Designing a minibinder against the toxin CcdB

The binder covers a patch of the Sphingomonas toxin CcdB made mostly of loops and strands, where aromatic and other nonpolar side chains lie beside a few polar and acidic ones. It is an 87-residue minibinder, and its second and third helices face this patch.

Target sequence: MAQFDVYRVPSTGGLAVDVQSDLLNHLRTRLVIPLLEGTDSDWPMPRLAPKVEVDGKLFTLATPFMIGVPLAELGGVAGSLSGQGYEIMAAVDVLLTGI

Starting binder sequence: SKIQAAVKEQEEKLKEAEKLVAKTDSEELKELLGMLKSIFKAFKKLADKALKMKDAKKKDFAKFVLAHMHNVFLAWYDLIKAKVKAQ

Here is the predicted structure of the unmutated complex.
């Protein structure tokens, strides 16, 4: 369990990226952002909802849907977005602070 | 169902938001309307999937996520209305 790990979410059939700090791994929930594919991926406001790549496939980071989920709802790790960590955290900053 | 009712509510509010923004010449409002449309499309896709779910535990979590997404839709709709009123 590491920041920017991409989880499968069995109950929704989708992917979500973990944006919670590794310093807070003791919590029983993770703060995650859904990754949307296909027609769901045409979001405006690219600073807020940037494109990310997992295993050669493009997704939209649906930052407005950021949600805390119980660990029990997180399935297997499908990859990592640590290489786009700055862009993801910049999107979170847009949501939280407007900058 | 609550899911179907939420889809209908979002459709109605989206039509209302489109009319309100069309009366303005604001690029900011057009962008916010685009976000609202994208939020609705994502909600509708999961809603359609959840209505077909047979696993009660998975459906319950999908409903929890849908309730959150619905609240996000309503917040963006309210933001659009507030900014239109401030025009």
């Amino acid at each position: 369990m590491a920041q920017f790990d991409v989880y499968r979410v069995p109950s929704t059939g989708g992917l979500a990226v973990d944006v919670q700090s590794d310093l807070l791994n003791h919590l029983r929930t993770r703060l995650v952002i859904p990754l949307l594919e296909g027609t769901d991926s045409d979001w405006p406001m690219p600073r807020l909802a940037p494109k990310v790549e997992v295993d050669g496939k493009l997704f939209t980071l649906a930052t407005p849907f950021m949600i805390g989920v119980p660990l029990a709802e997180l399935g297997g790790v499908a990859g990592s977005l640590s290489g786009q960590g700055y862009e993801i955290m910049a999107a979170v900053d847009v949501l939280l602070t407007g900058i | 169902s609550k899911i179907q009712a939420a889809v209908k509510e979002q459709e109605e509010k989206l039509k209302e938001a489109e009319k309100l923004v069309a009366k303005t010449d604001s690029e900011e409002l057009k962008e916010l309307l685009g976000m609202l449309k994208s939020i609705f499309k994502a909600f509708k896709k999961l809603a359609d999937k959840a209505l077909k779910m047979k696993d009660a535990k998975k459906k319950d979590f999908a409903k929890f996520v849908l309730a959150h997404m619905h609240n996000v839709f309503l917040a963006w709709y309210d933001l659009i209305k507030a900014k239109v009123k401030a025009q």

All structures here are computed, and every verdict rests on a prediction for the interface, not on a measured affinity. Each round makes one or more swaps in the binder and is compared with the running best, which at first is the starting design.

Round 1. What happens with E31D in helix 2 and K58R in helix 3?

Result: The modelled interface deteriorates sharply. Binder E31 rests against target M45, whereas the shorter aspartate only grazes target P44. R58 keeps the lysine's contact with target S11 and adds a hydrogen bond to the backbone of target P10. Lost reach at position 31 may matter, but this round cannot separate the swaps.

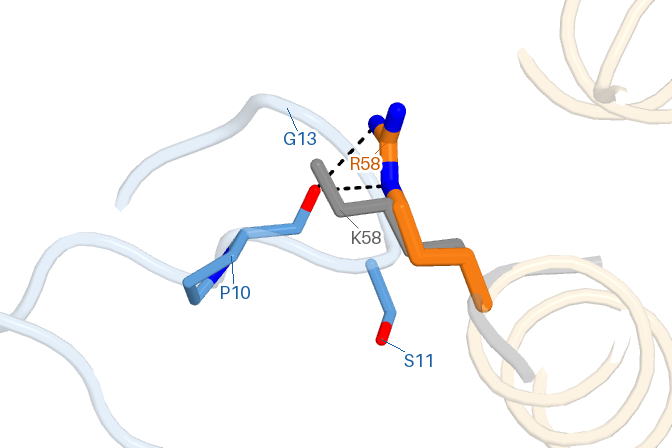
K58R beside target P10, S11 and G13, with the old side chain gray, the new one orange and target residues blue. Each close-up shows one of several predicted models, with close polar atoms joined by dashes; the text goes by what most predictions agree on, which may be fewer bonds.

Round 2. How does the design respond to S38M in helix 2 and W76L in helix 3?

Result: The modelled interface deteriorates greatly, and the binder cannot be placed reliably. Originally S38 touches target W43 and hydrogen-bonds to the backbone of target D42, while W76 covers target M45 and L48. Crowding at 38 or lost surface at 76 could be responsible.

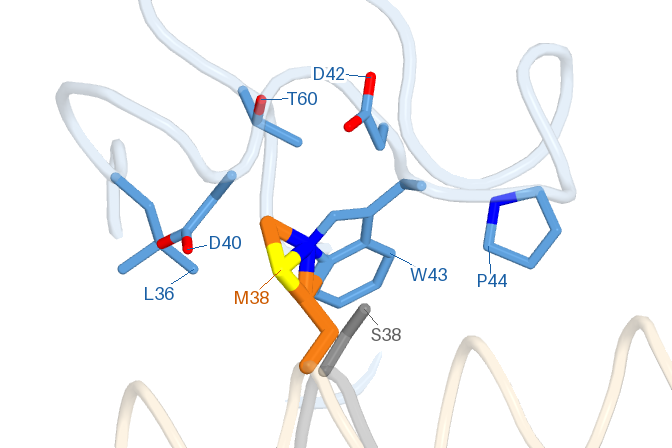
S38M near target D40, D42, W43 and P44.

Round 3. What does M69I, in helix 3, do?

Result: It makes the modelled interface deteriorate badly. Isoleucine still meets target F65, but binder E31 loses target M45 and binder I39 loses target W43. Branching next to the backbone may disturb how the helices sit.

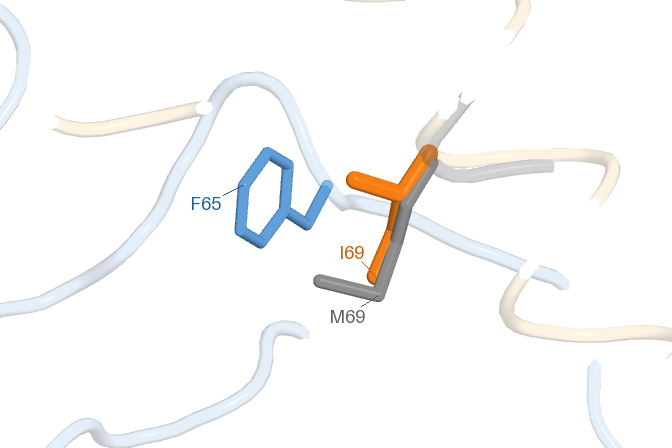
M69I beside target F65.

Round 4. What follows from M35R and K49I, both in helix 2?

Result: The modelled interface deteriorates steeply, leaving no trustworthy placement. Binder M35 normally nestles among target W43, P44 and M45, a nonpolar setting that probably suits a charge poorly. Isoleucine also cannot make K49's side-chain hydrogen bond to the backbone of target T12. Either loss might count.

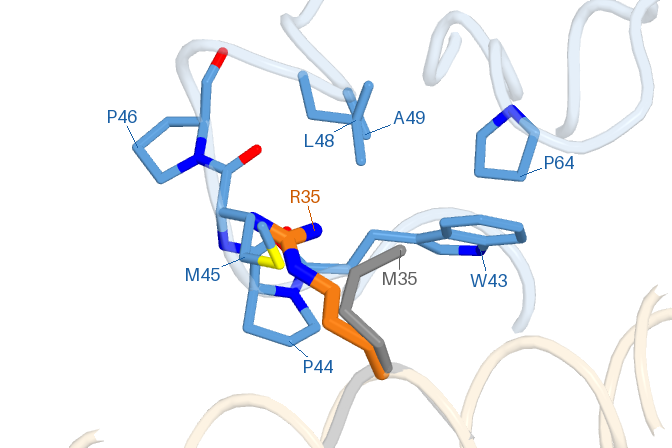
M35R laid onto the earlier design's pose, near target W43, P44 and M45.

Round 5. How does M69Q fare?

Result: The modelled interface improves, and Q69 enters the running best. Both side chains touch target F65, so the contacts do not explain the gain. Glutamine keeps a long, flexible stem, and its polar tip may suit the surroundings better.

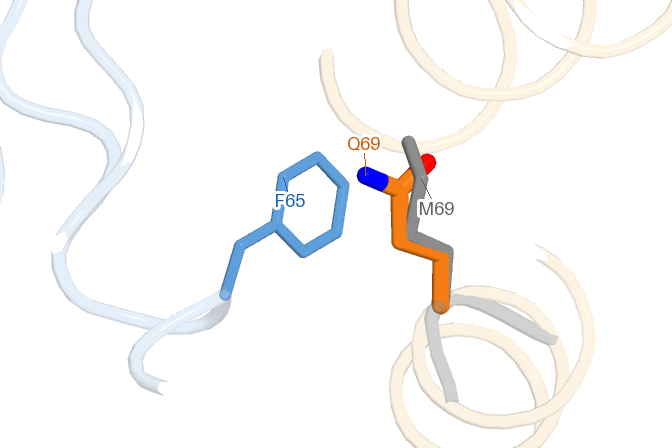
M69Q beside target F65.

Round 6. What is the effect of I39H in helix 2?

Result: The modelled interface deteriorates severely, and the binder's position becomes uncertain. Binder I39 lies against target W43 and F65. A rigid, polar ring is plausibly a poor substitute between these aromatic side chains.

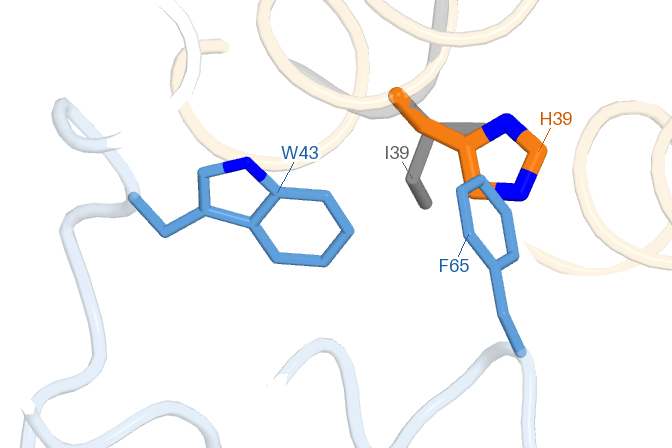
I39H laid onto the earlier design's pose, near target W43 and F65.

Round 7. What does Q69T change?

Result: A large deterioration of the modelled interface follows. Threonine still reaches target F65, but the salt bridge from binder K45 to target D40 disappears. Like isoleucine, threonine branches beside the backbone, suggesting that shape matters more than polarity here.

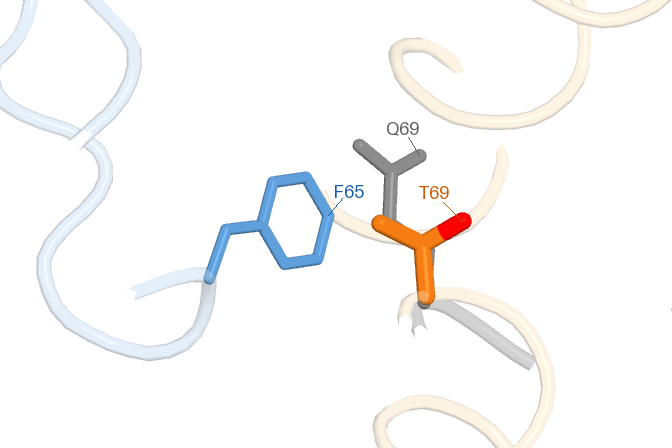
Q69T beside target F65.

Round 8. What comes of V72I in helix 3?

Result: The modelled interface improves, so I72 joins Q69 in the running best. Isoleucine keeps the valine's contacts with target P64 and F65, and its extra carbon probably fills the space more snugly. Binder K45 also settles against target D40.

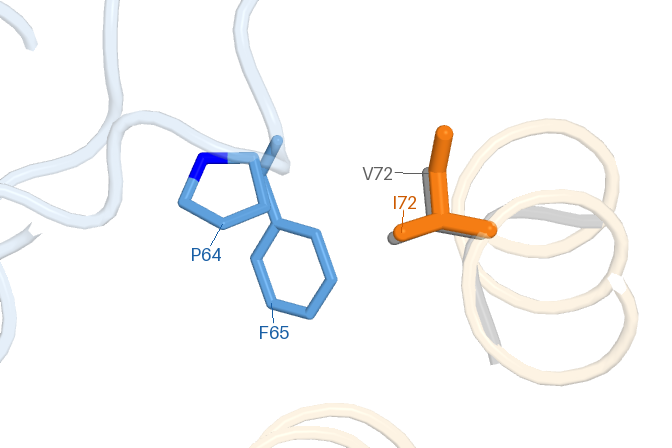
V72I beside target P64 and F65.

Round 9. What does E31D do on its own?

Result: The modelled interface deteriorates sharply. The binder's glutamate lies along target M45, while aspartate merely brushes target P44 and M45. The charge is unchanged, which points to side-chain length, or perhaps aspartate's poorer fit in a helix.

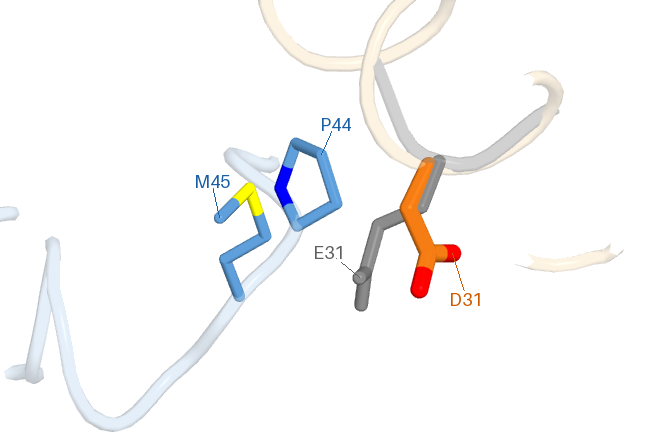
E31D near target P44 and M45.

Round 10. How does F61Q, in helix 3, turn out?

Result: The modelled interface deteriorates by a wide margin. Binder F61 spans target S11, T12, V69 and E73, but glutamine retains only S11 and E73, and binder K58 loses target S11. New contacts from binder K41 to target D40 and binder V65 to target T12 apparently cannot replace the broad ring.

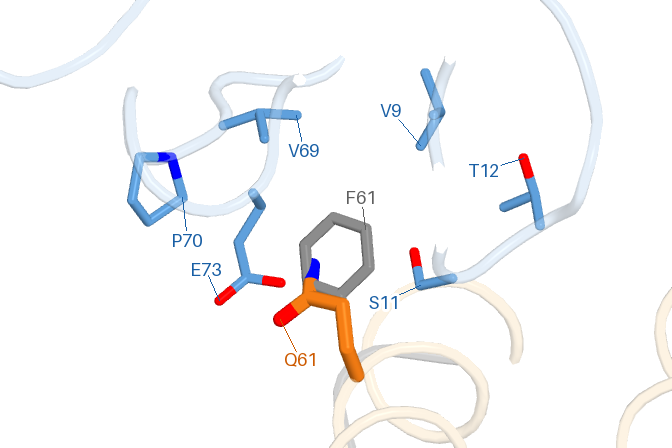
F61Q among target S11, T12, V69 and E73.

Round 11. What happens when K41S and K49Y are combined in helix 2?

Result: The modelled interface deteriorates heavily. Binder position 41 only skims target D40 before and after. Y49 leans on target T12 and G13 but lacks the lysine's hydrogen bond. Binder S38 loses its bond to target D42, binder F61 loses target T12, and binder W76 loses target L48. The disturbance is widespread and cannot be assigned to either swap.

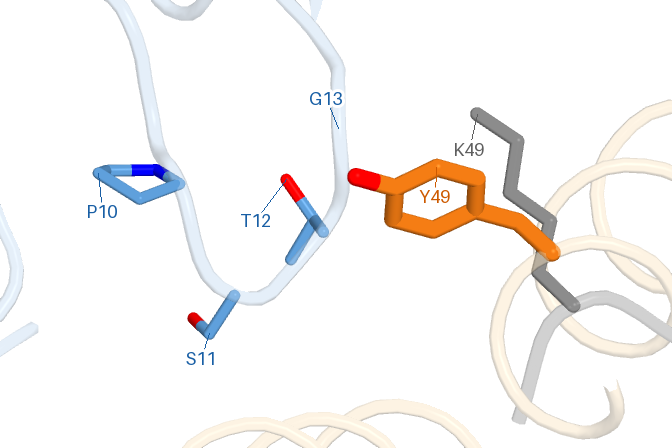
K49Y near target S11, T12 and G13.

Round 12. Where does E31H leave the design?

Result: Its modelled interface deteriorates greatly. Histidine gives up target M45 and only grazes target P44, while binder F61 slips off target T12. A ring seems no substitute for glutamate's flexible stem.

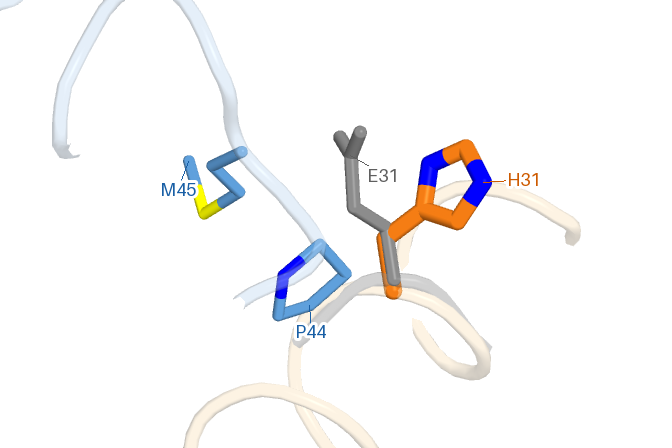
E31H near target P44 and M45.

Round 13. What do S38A and I39M do together in helix 2?

Result: The modelled interface improves, and both swaps pass into the running best. A38 stays against target W43 without the serine's hydrogen bond, and M39 adds target P64 to W43 and F65. Binder A42 loses target F65, binder W76 loses target L48, and binder K45 lies less closely against target D40. A better nonpolar fit may outweigh these losses, though neither swap is tested alone.

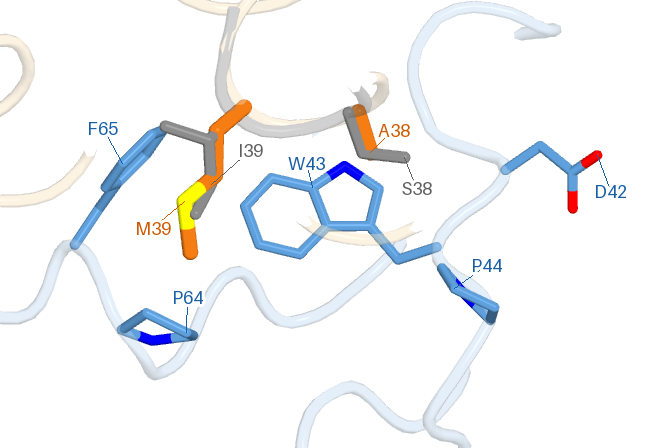
S38A and I39M near target D42, W43, P64 and F65.

Round 14. How do E31D and L46V, both in helix 2, perform?

Result: The modelled interface deteriorates markedly, by a large margin, although D31 keeps target M45 and V46 keeps target T12. Binder A42, K49 and M53 gain target L36, G13 and S11 respectively, while binder K58 loses S11 and binder F61 loses T12. The binder seems to shift along this loop. E31D is costly alone in round 9, so the share due to L46V is unknown.

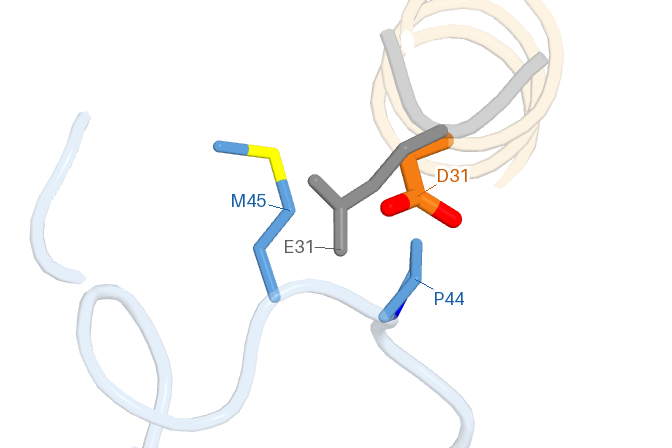
E31D near target P44 and M45.

Round 15. What is the outcome of W76N in helix 3?

Result: The modelled interface deteriorates steeply. The binder's tryptophan covers target M45, whereas the small, polar asparagine finds no lasting partner. Binder F61 also loses target T12 and binder I72 loses target P64, suggesting that the large ring steadies the whole helix.

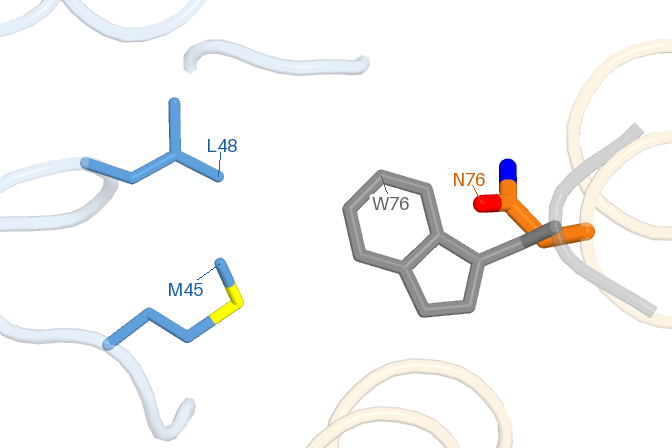
W76N near target M45 and L48.

Round 16. What does M39H bring?

Result: It brings a large deterioration in the modelled interface. Histidine keeps target W43, P64 and F65, and binder A42 regains F65, so the contacts do not account for this. Together with round 6, it suggests that this site prefers a nonpolar chain to a polar ring.

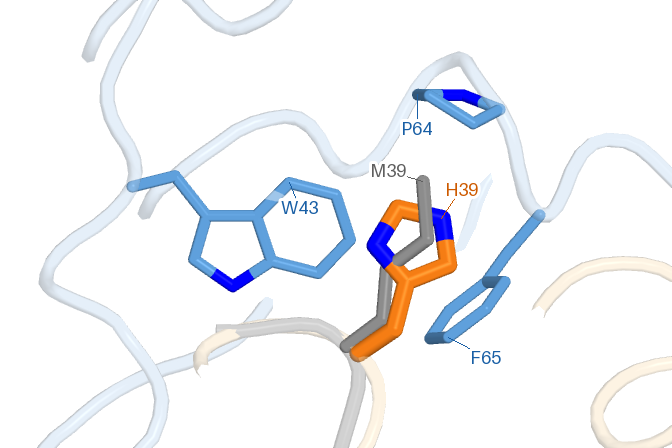
M39H among target W43, P64 and F65.

Round 17. What happens when E31D is paired with H68Y in helix 3?

Result: The modelled interface deteriorates. D31 retains target M45. Y68 preserves the histidine's contact with target I67 and its hydrogen bond to the backbone of target M66, and also rests on target F65 and M66. Binder M35 gains target P64, and binder W76 regains target L48. The setback is milder than in other rounds with E31D, so tyrosine may compensate partly, but it is not tested alone.

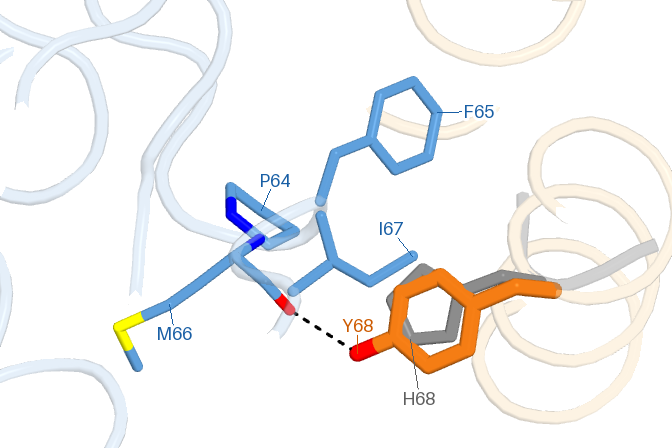
H68Y beside target F65, M66 and I67.

Round 18. How does the design take F64W in helix 3?

Result: The modelled interface deteriorates. Either binder ring lies against target I67, so the contacts offer no explanation. Tryptophan may add bulk without finding useful new surface.

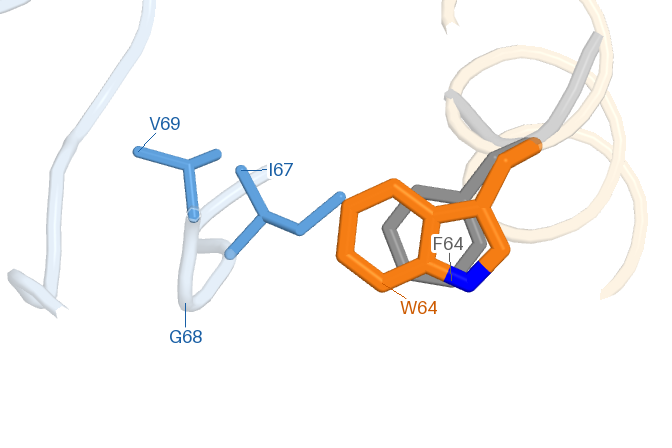
F64W near target I67, G68 and V69.

Round 19. What does F61M do?

Result: The modelled interface deteriorates sharply. Methionine holds target S11, V69 and E73 but loses T12, which binder V65 picks up. Binder K58 loses target S11, and binder I72 loses target P64. Since glutamine also fares poorly here, the site probably needs the ring's breadth as well as its nonpolar character.

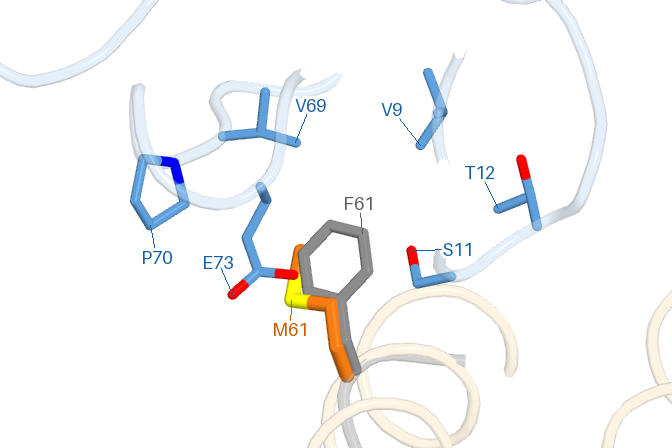
F61M among target S11, T12, V69 and E73.

The best design overall comes from round 13 and carries S38A, I39M, M69Q and V72I. Its modelled interface is greatly improved over the start and is predicted with confidence.

Final binder sequence: SKIQAAVKEQEEKLKEAEKLVAKTDSEELKELLGMLKAMFKAFKKLADKALKMKDAKKKDFAKFVLAHQHNIFLAWYDLIKAKVKAQ

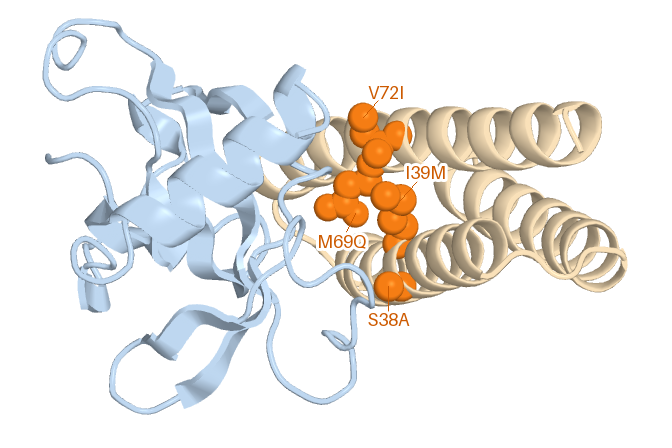
The whole final complex, with the target pale blue, the binder pale orange and side chains that differ from the start as orange spheres.

The predictions favor a binder that covers target W43, P44, M45, P64 and F65 with well-fitted nonpolar side chains: methionine at binder position 35, alanine at 38 paired with methionine at 39, isoleucine at 72 and tryptophan at 76. They also favor glutamate at 31 against target M45, glutamine at 69 against target F65, and phenylalanine at 61 and 64 over the target's S11 loop and I67 strand. Around these, the best model retains the salt bridge from binder K45 to target D40 and hydrogen bonds from binder K49 and H68 to the backbone of target T12 and M66, though none is tested in isolation.

The predictions argue against aspartate or histidine at binder position 31, histidine at 39, losing the ring at 61, enlarging it at 64, branching beside the backbone at 69, and a small polar residue at 76. Extra contacts alone are a poor guide, since several variants gain them while the modelled interface deteriorates.